# Nanobody side chains at the surface of a Rhizobium DUF982 protein

Target, a DUF982 domain-containing protein from Rhizobium (possibly one domain of it): MPELSPVPIKEISAQIHGVGGYKTVHTVADLAGILMSNNWPKKAGDPFFQRAIAACLTALEVQGQGEKARKAFVDAARKAGITVLPDDAVRH

Starting nanobody (VHH): QVQLQESGGGLVQAGGSLRLSCAASGNLEDFNIVGWYRQAPGKERELVASIISDRLKTYADSVKGRFTISRDNAKNTVYLQMNSLKPEDTAVYYCAADKELSVSGGKISFHDLEYWGQGTQVTVSS

Predicted starting complex, target first:
């Protein structure tokens, strides 16, 4: 069966299920799943969304660069109006 | 509302090649994951190849180096190029797709995609 090892990231929570509806994740695959879910606001032509997708796929392909994918995800989430925690990526 | 239709199956001698096509009735760009599956008589259906977006390709170990998945969004079609075919590749081949990417345990799940084609028979004679 095809299988890719998890690519870790610093933990992040994204508000994708309405008020108080956070999903907490710690791998790049989880970030890609959120971006590609029905809960992500559709944004055709959004360069932040497209960069986040590309960064996640690159990280899965190279089996590394998880923090770069995480940063691109945070940028896309903020552009889409999705709250993320920690809100400045420096909090623990 | 989305329909998938496979074509390109048939009878081929061992060592031969076939290219399967999966045509989508909707906009294929809306599907983040497309996969090819196969089921031989009396066996469980197994994932053969997948493509996520236009980039991340995965293959079953039994087909690596012989099969190639690709997608052509302009033609609204996904392909499976099958080279160096073996009798063990004999099965009904299915195309499947999903707009969402399922993740479990930090890994992408390839189970239970939402849309499935009807299947095309591939028979490899010795």
């Amino acid at each position: 069966m095809p299988e890719l090892s998890p690519v870790p990231i610093k933990e992040i929570s994204a508000q994708i299920h309405g008020v108080g509806g956070y999903k907490t994740v710690h791998t790049v695959a989880d970030l890609a799943g959120i971006l590609m879910s029905n809960n992500w606001p559709k944004k055709a032509g959004d360069p932040f969304f497209q960069r986040a997708i590309a960064a996640c796929l690159t990280a899965l392909e190279v089996q590394g660069q998880g923090e770069k994918a995480r940063k691109a995800f945070v940028d896309a989430a903020r552009k889409a109006g999705i709250t993320v925690l920690p809100d400045d990526a420096v909090r623990h | 509302q989305v329909q998938l239709q496979e074509s390109g199956g048939g009878l081929v001698q061992a060592g031969g090649s076939l290219r399967l096509s999966c045509a989508a009735s909707g906009n294929l760009e809306d599907f983040n994951i497309v996969g090819w599956y196969r089921q031989a008589p009396g066996k469980e259906r197994e994932l053969v190849a997948s493509i996520i977006s236009d980039r991340l390709k995965t293959y079953a170990d039994s087909v690596k180096g012989r099969f190639t998945i690709s997608r052509d969004n302009a033609k609204n079609t996904v392909y499976l190029q099958m080279n160096s075919l073996k009798p063990e590749d004999t099965a009904v081949y299915y195309c499947a797709a999903d707009k969402e990417l399922s993740v479990s345990g930090g890994k992408i799940s390839f189970h239970d995609l939402e849309y499935w084609g009807q299947g095309t028979q591939v028979t490899v004679s010795s």

The site comprised two helical stretches of the target, A29 to M36 and I53 to E61, bordered by its N-terminal segment, P2 to P6, and loop residues T27, S37 and N38. The nanobody's CDR3 lay along the first stretch, its CDR2 reached the second, and all three CDRs met at target M36. Numbering is sequential along each chain and follows no antibody scheme.

All structures and effects on binding were computed by a model rather than measured. Each mutant was built from and compared with the incumbent, the best design up to that point.

## The N-terminal segment and neighbouring loops

N32I+T58W+G106S was predicted to weaken binding greatly. Originally, CDR1's N32 rested on target M36, CDR2's T58 lay against target P2, and CDR3's G106 skimmed target P6, T27, A29 and D30. The mutant could not be placed reliably, so crowding by the added bulk was only a possible explanation.

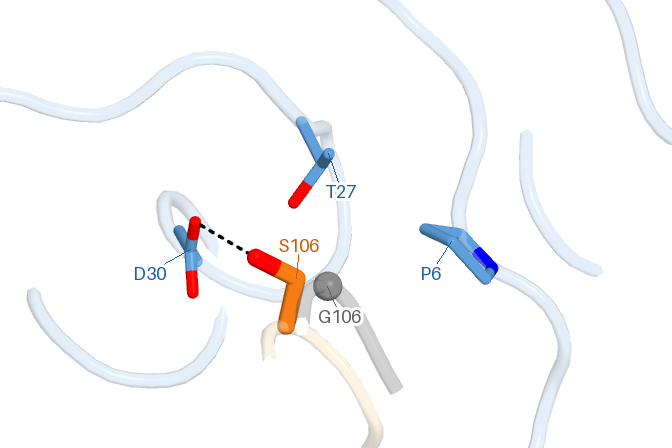
G106S beside target P6, T27 and D30, with the old side chain in gray, the new in orange and target residues in blue. Throughout, dashed lines are the polar contacts of just the one model drawn; the discussion ignores those that don't recur across predictions.

Y59F+K107H left the modelled interaction about as strong as before and was not kept. CDR2 position 59 grazed target P2 with or without its hydroxyl. In CDR3, histidine preserved the packing against target P6 and traded lysine's salt bridge with target E3 for a hydrogen bond to the target's L4 backbone, apparently an even exchange.

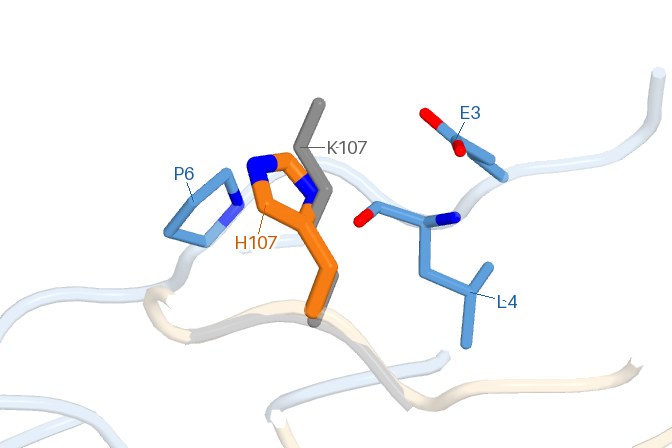
K107H with target E3, L4 and P6.

With T58I+K107R, the modelled interaction got stronger, and this mutant became the incumbent. Binder I58 reached target L4 as well as P2, plausibly suiting these nonpolar residues better than threonine had. Binder R107 retained lysine's contacts with target E3 and P6, while binder L56 slipped off target L4 and L60. Neither swap could be credited alone.

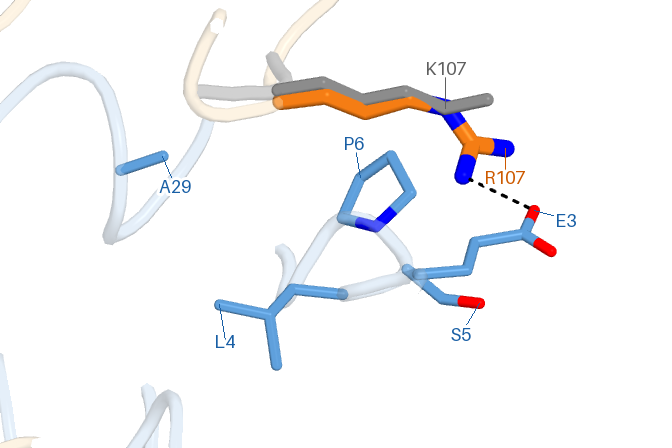
K107R among target E3, L4, S5, P6 and A29.

I58F+H111M made no appreciable difference to predicted binding, so the incumbent stayed. Phenylalanine covered target P2 and L4 as isoleucine had, and CDR3 position 111 lost its contact with target M1. Binder L56 regained target L60, while binder R107 exchanged its salt bridge to target E3 for a hydrogen bond to the target's L4 backbone.

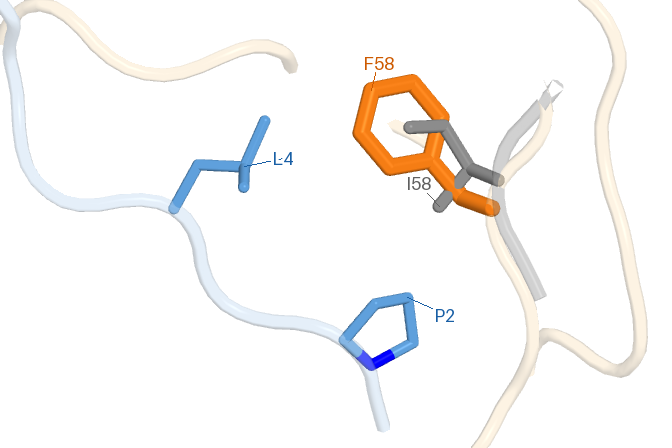
I58F next to target P2 and L4.

G106E+I108F sharply weakened the modelled interaction. Both CDR3 residues had sat lightly against the target, G106 near target D30 and I108 near target L4, A29 and L60. No dependable pose emerged, but glutamate may have been repelled by that aspartate, and the ring may have lacked room.

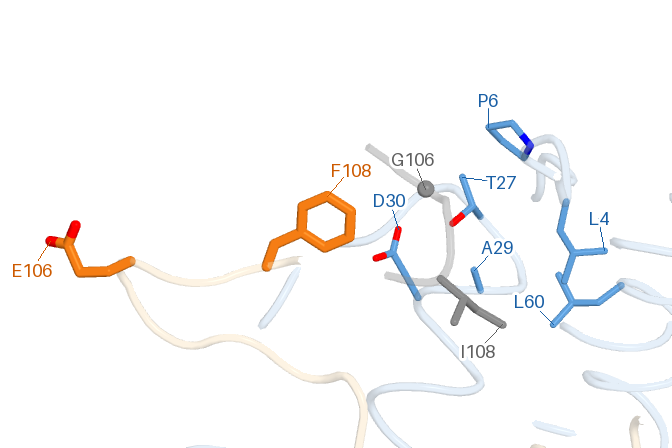
G106E+I108F laid onto the earlier pose, with target L4, P6, T27, A29, D30 and L60.

A large loss of binding was predicted for E100M+R107N+F110A, all in CDR3. Binder E100 had lain against target S37 and N38, hydrogen bonding to the latter's backbone, whereas binder F110 had no lasting contact. The mutant's placement was uncertain. Methionine would be a poor hydrogen-bond partner, and asparagine could not replace arginine's charge opposite target E3.

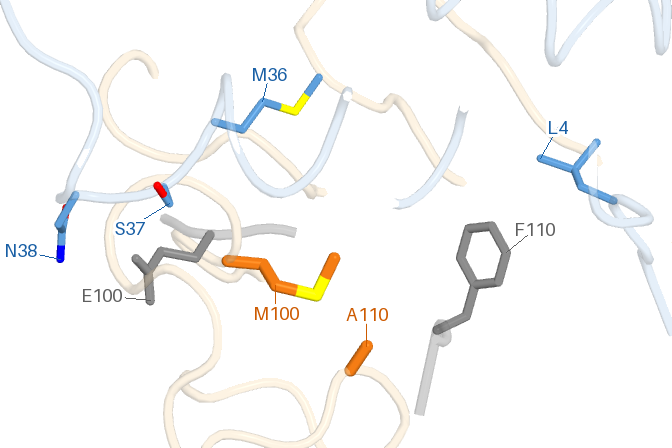
E100M+F110A overlaid on the earlier pose, with target L4, M36, S37 and N38.

## The helical face around target D30, M36 and L57

R55G+V103T was predicted to weaken binding. CDR2's R55 had leaned on target L57 and hydrogen bonded to target T58, but glycine merely brushed the leucine. In CDR3, threonine kept valine's packing on target A29 and D30 and added a hydrogen bond to the aspartate. Losing the arginine probably outweighed both that bond and binder L56's renewed contact with target L60.

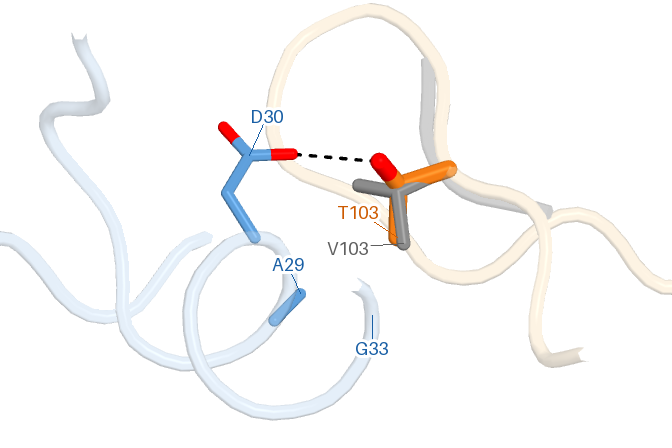
V103T facing target A29, D30 and G33.

The modelled interaction got far weaker with I52K+R55Y, both in CDR2. Binder I52 had nestled against target M36, so lysine presumably brought a charge into a nonpolar contact, while tyrosine may have been too rigid to follow arginine across target L57 and T58. Without a trustworthy pose, both explanations remained tentative.

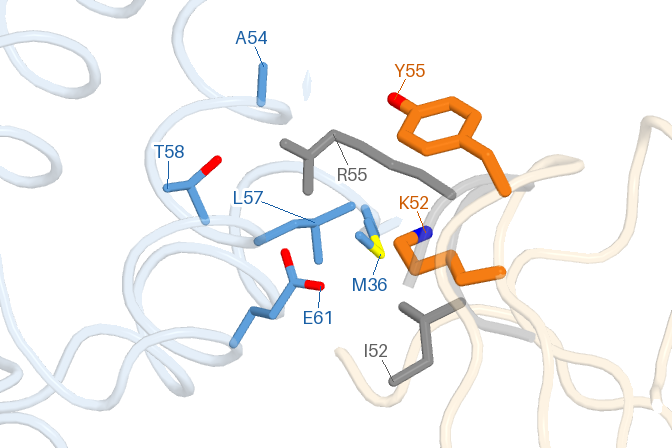
I52K+R55Y placed on the earlier pose, with target M36, A54, L57, T58 and E61.

I33V+K57R was predicted to strengthen binding, and both swaps were carried forward. Neither CDR1 position 33 nor CDR2 position 57 touched the target consistently, before or after, so their own contacts did not explain the gain. Binder S53 newly settled against target M36, perhaps through a small adjustment of the loops.

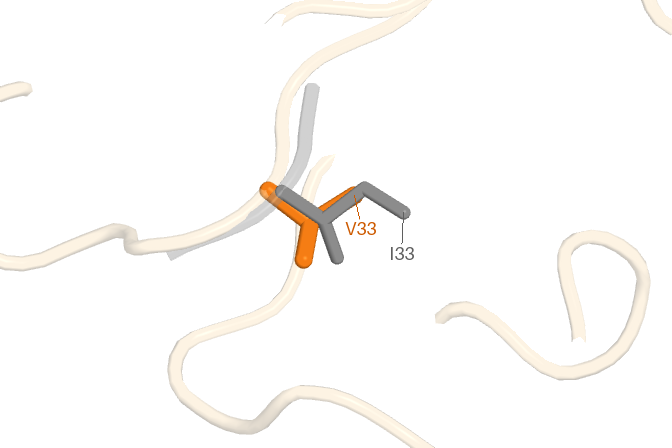
I33V, with no target residue near enough to draw.

S53F+L56Q+F110L weakened predicted binding considerably. In CDR2, phenylalanine extended serine's contact with target M36 to target F49, Q50 and I53, but glutamine only grazed target L57 and E61, where leucine had packed. Binder position 110 stayed peripheral, shifting from target P2 to M1. The lost leucine packing may have been costly, or the ring may have strained the fit.

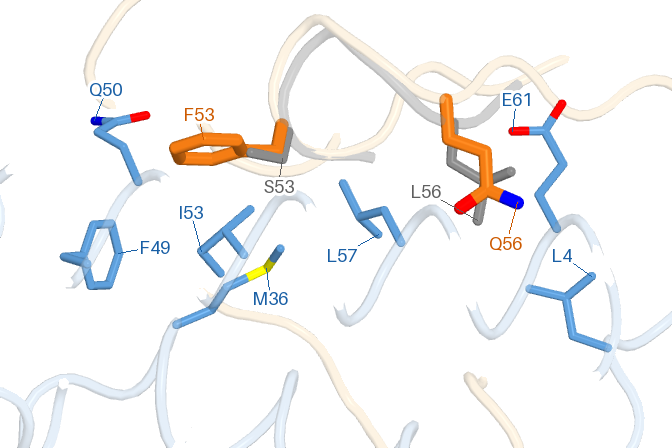
S53F+L56Q with target L4, M36, F49, Q50, I53, L57 and E61.

The CDR3 mutant K99R+V103T+F110L strengthened the modelled interaction and took over as incumbent. Binder T103 gave up valine's packing on target A29 but stayed against target D30 and hydrogen bonded to it, a natural pairing of hydroxyl and carboxylate. Binder position 99 still only skimmed target M36, and position 110 lost its faint contact with target P2.

Elsewhere, binder S53 gained contact with target L57, and the backbone of binder G106 hydrogen bonded to target T27. V103T and F110L had each appeared in a rejected mutant, suggesting that their companions caused those losses, though neither was isolated here.

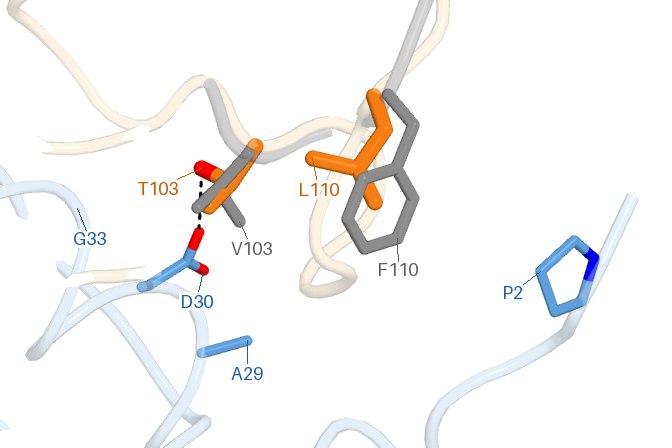
V103T+F110L with target P2, A29, D30 and G33.

## The CDR2 and CDR3 footprints

R55V+I108R was predicted to weaken binding severely. In the incumbent, binder R55 lay along target L57, hydrogen bonded to target T58 and formed a salt bridge with target E61. Valine could supply neither polar interaction, and the new arginine would face nonpolar target L4, A29 and L60. Either might explain why the mutant found no convincing position.

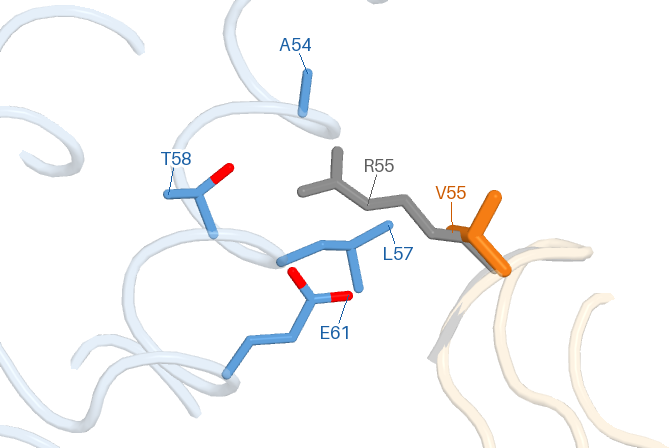
R55V superimposed on the earlier pose, with target A54, L57, T58 and E61.

For Y59N+G106R, the modelled interaction became much weaker. Binder Y59 had only brushed target P2, while binder G106 sat close enough to bond to target T27 through its backbone. The new arrangement was unresolved, but arginine, like serine and glutamate before it, may have been too large for that close approach.

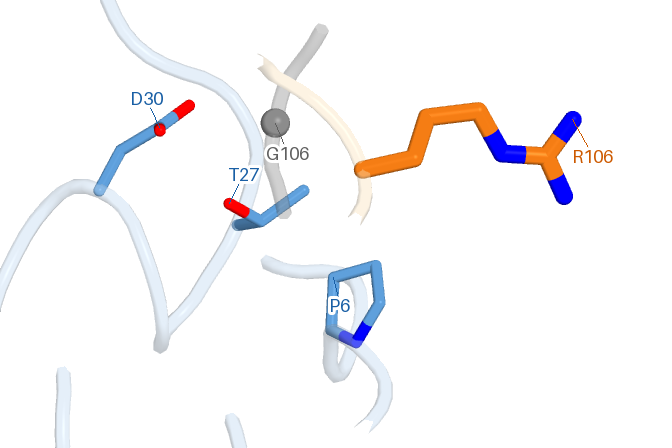
G106R near target P6, T27 and D30.

R55T+L56I brought a steep fall in predicted binding. Threonine scarcely reached target L57 and E61, losing arginine's hydrogen bond and salt bridge. Isoleucine kept leucine's contact with target E61 but moved from target L60 to L4 and L57. Since binder position 56 still packed, the missing arginine seemed the likelier cause.

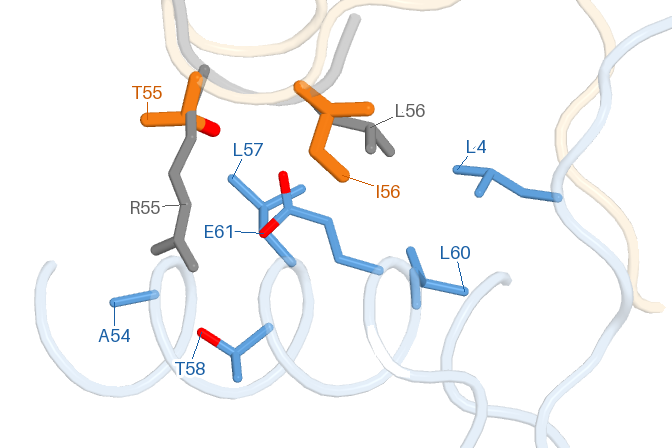
R55T+L56I against target L4, A54, L57, T58, L60 and E61.

S53M+I108P made the modelled interaction far weaker. Methionine added target F49 and I53 to serine's contacts, and proline pressed on target L4 and A29, which isoleucine had only grazed. However, binder E100 lost its packing on target N38, and binder L101 came away from target A32 and G33. The local gains may have come at the cost of unseating CDR3.

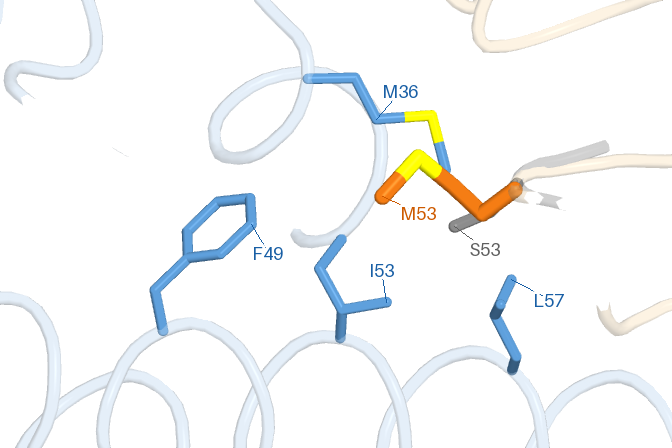
S53M among target M36, F49, I53 and L57.

Binding was predicted to be much weaker with R55P+L56N+E100D. The swaps replaced both CDR2 side chains facing target E61 and shortened the acid that reached target N38. No reliable complex was obtained; proline may also have distorted CDR2, and asparagine would be a poor partner for target L60.

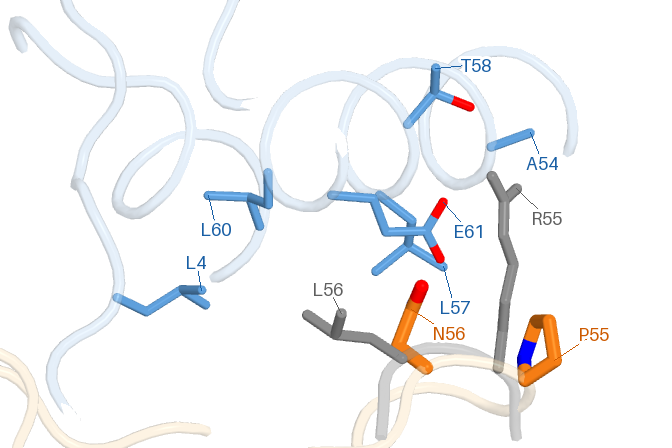
R55P+L56N set onto the earlier pose, with target L4, A54, L57, T58, L60 and E61.

I58R+T103P greatly weakened the modelled interaction. Arginine put a charge where isoleucine had covered target P2, and proline removed the hydroxyl that bonded to target D30 while constraining the CDR3 backbone. Both were plausible causes, but the pose was too uncertain to show new contacts.

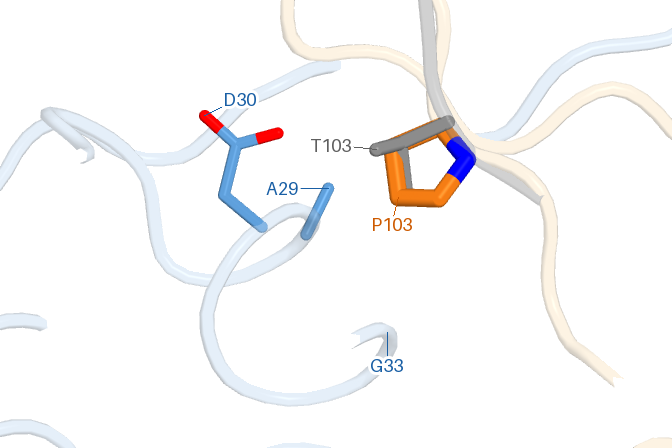
T103P beside target A29, D30 and G33.

I52V+L56E+R99D was predicted to weaken binding by a wide margin. Binder I52 had rested on target M36, with binder R99 just within reach, and binder L56 had lain against target L60 and E61. The mutant lacked a well-defined pose, possibly because glutamate repelled target E61 and the shorter valine covered the methionine less well.

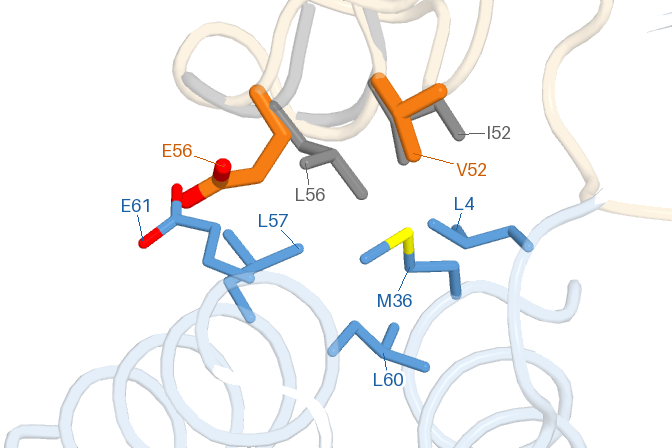
I52V+L56E laid over the earlier pose, with target L4, M36, L57, L60 and E61.

## The whole interface

The best design carried I33V+K57R+T58I+K99R+V103T+K107R+F110L. It had a confidently modelled interface and was predicted to bind far more strongly than the starting nanobody.

Its sequence: QVQLQESGGGLVQAGGSLRLSCAASGNLEDFNVVGWYRQAPGKERELVASIISDRLRIYADSVKGRFTISRDNAKNTVYLQMNSLKPEDTAVYYCAADRELSTSGGRISLHDLEYWGQGTQVTVSS

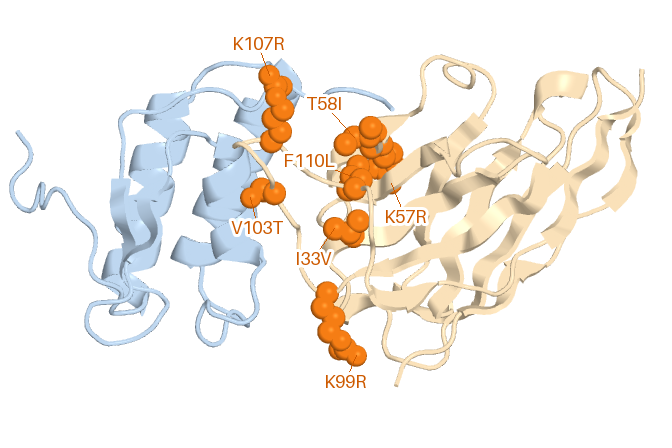
The final complex, target in pale blue and binder in pale orange, with side chains that differ from the start as orange spheres.

Every mutant combined swaps, so the preferences at single positions were inferred. In CDR2, the predictions favored a long, positive R55 across target L57, T58 and E61, a nonpolar L56 against target L60, and isoleucine or phenylalanine at position 58 over target P2, which framework L47 also touched. Around target M36, they favored retaining binder N32, the nonpolar I52 and L101, and a small S53.

In CDR3, they favored E100 reaching the target's N38 backbone, a hydroxyl at position 103 for target D30, and glycine at 106 beside target T27. Binder R107 suited target E3 and P6, although a hydrogen bond to the target's L4 backbone appeared able to replace its salt bridge.

The predictions disfavored mutants that replaced binder R55 or G106, put charges at nonpolar binder positions 52, 56, 58 or 108, or introduced proline into the contacting loops. Those with bulk at binder position 53 also fared poorly: they touched more of the target there while established contacts loosened elsewhere.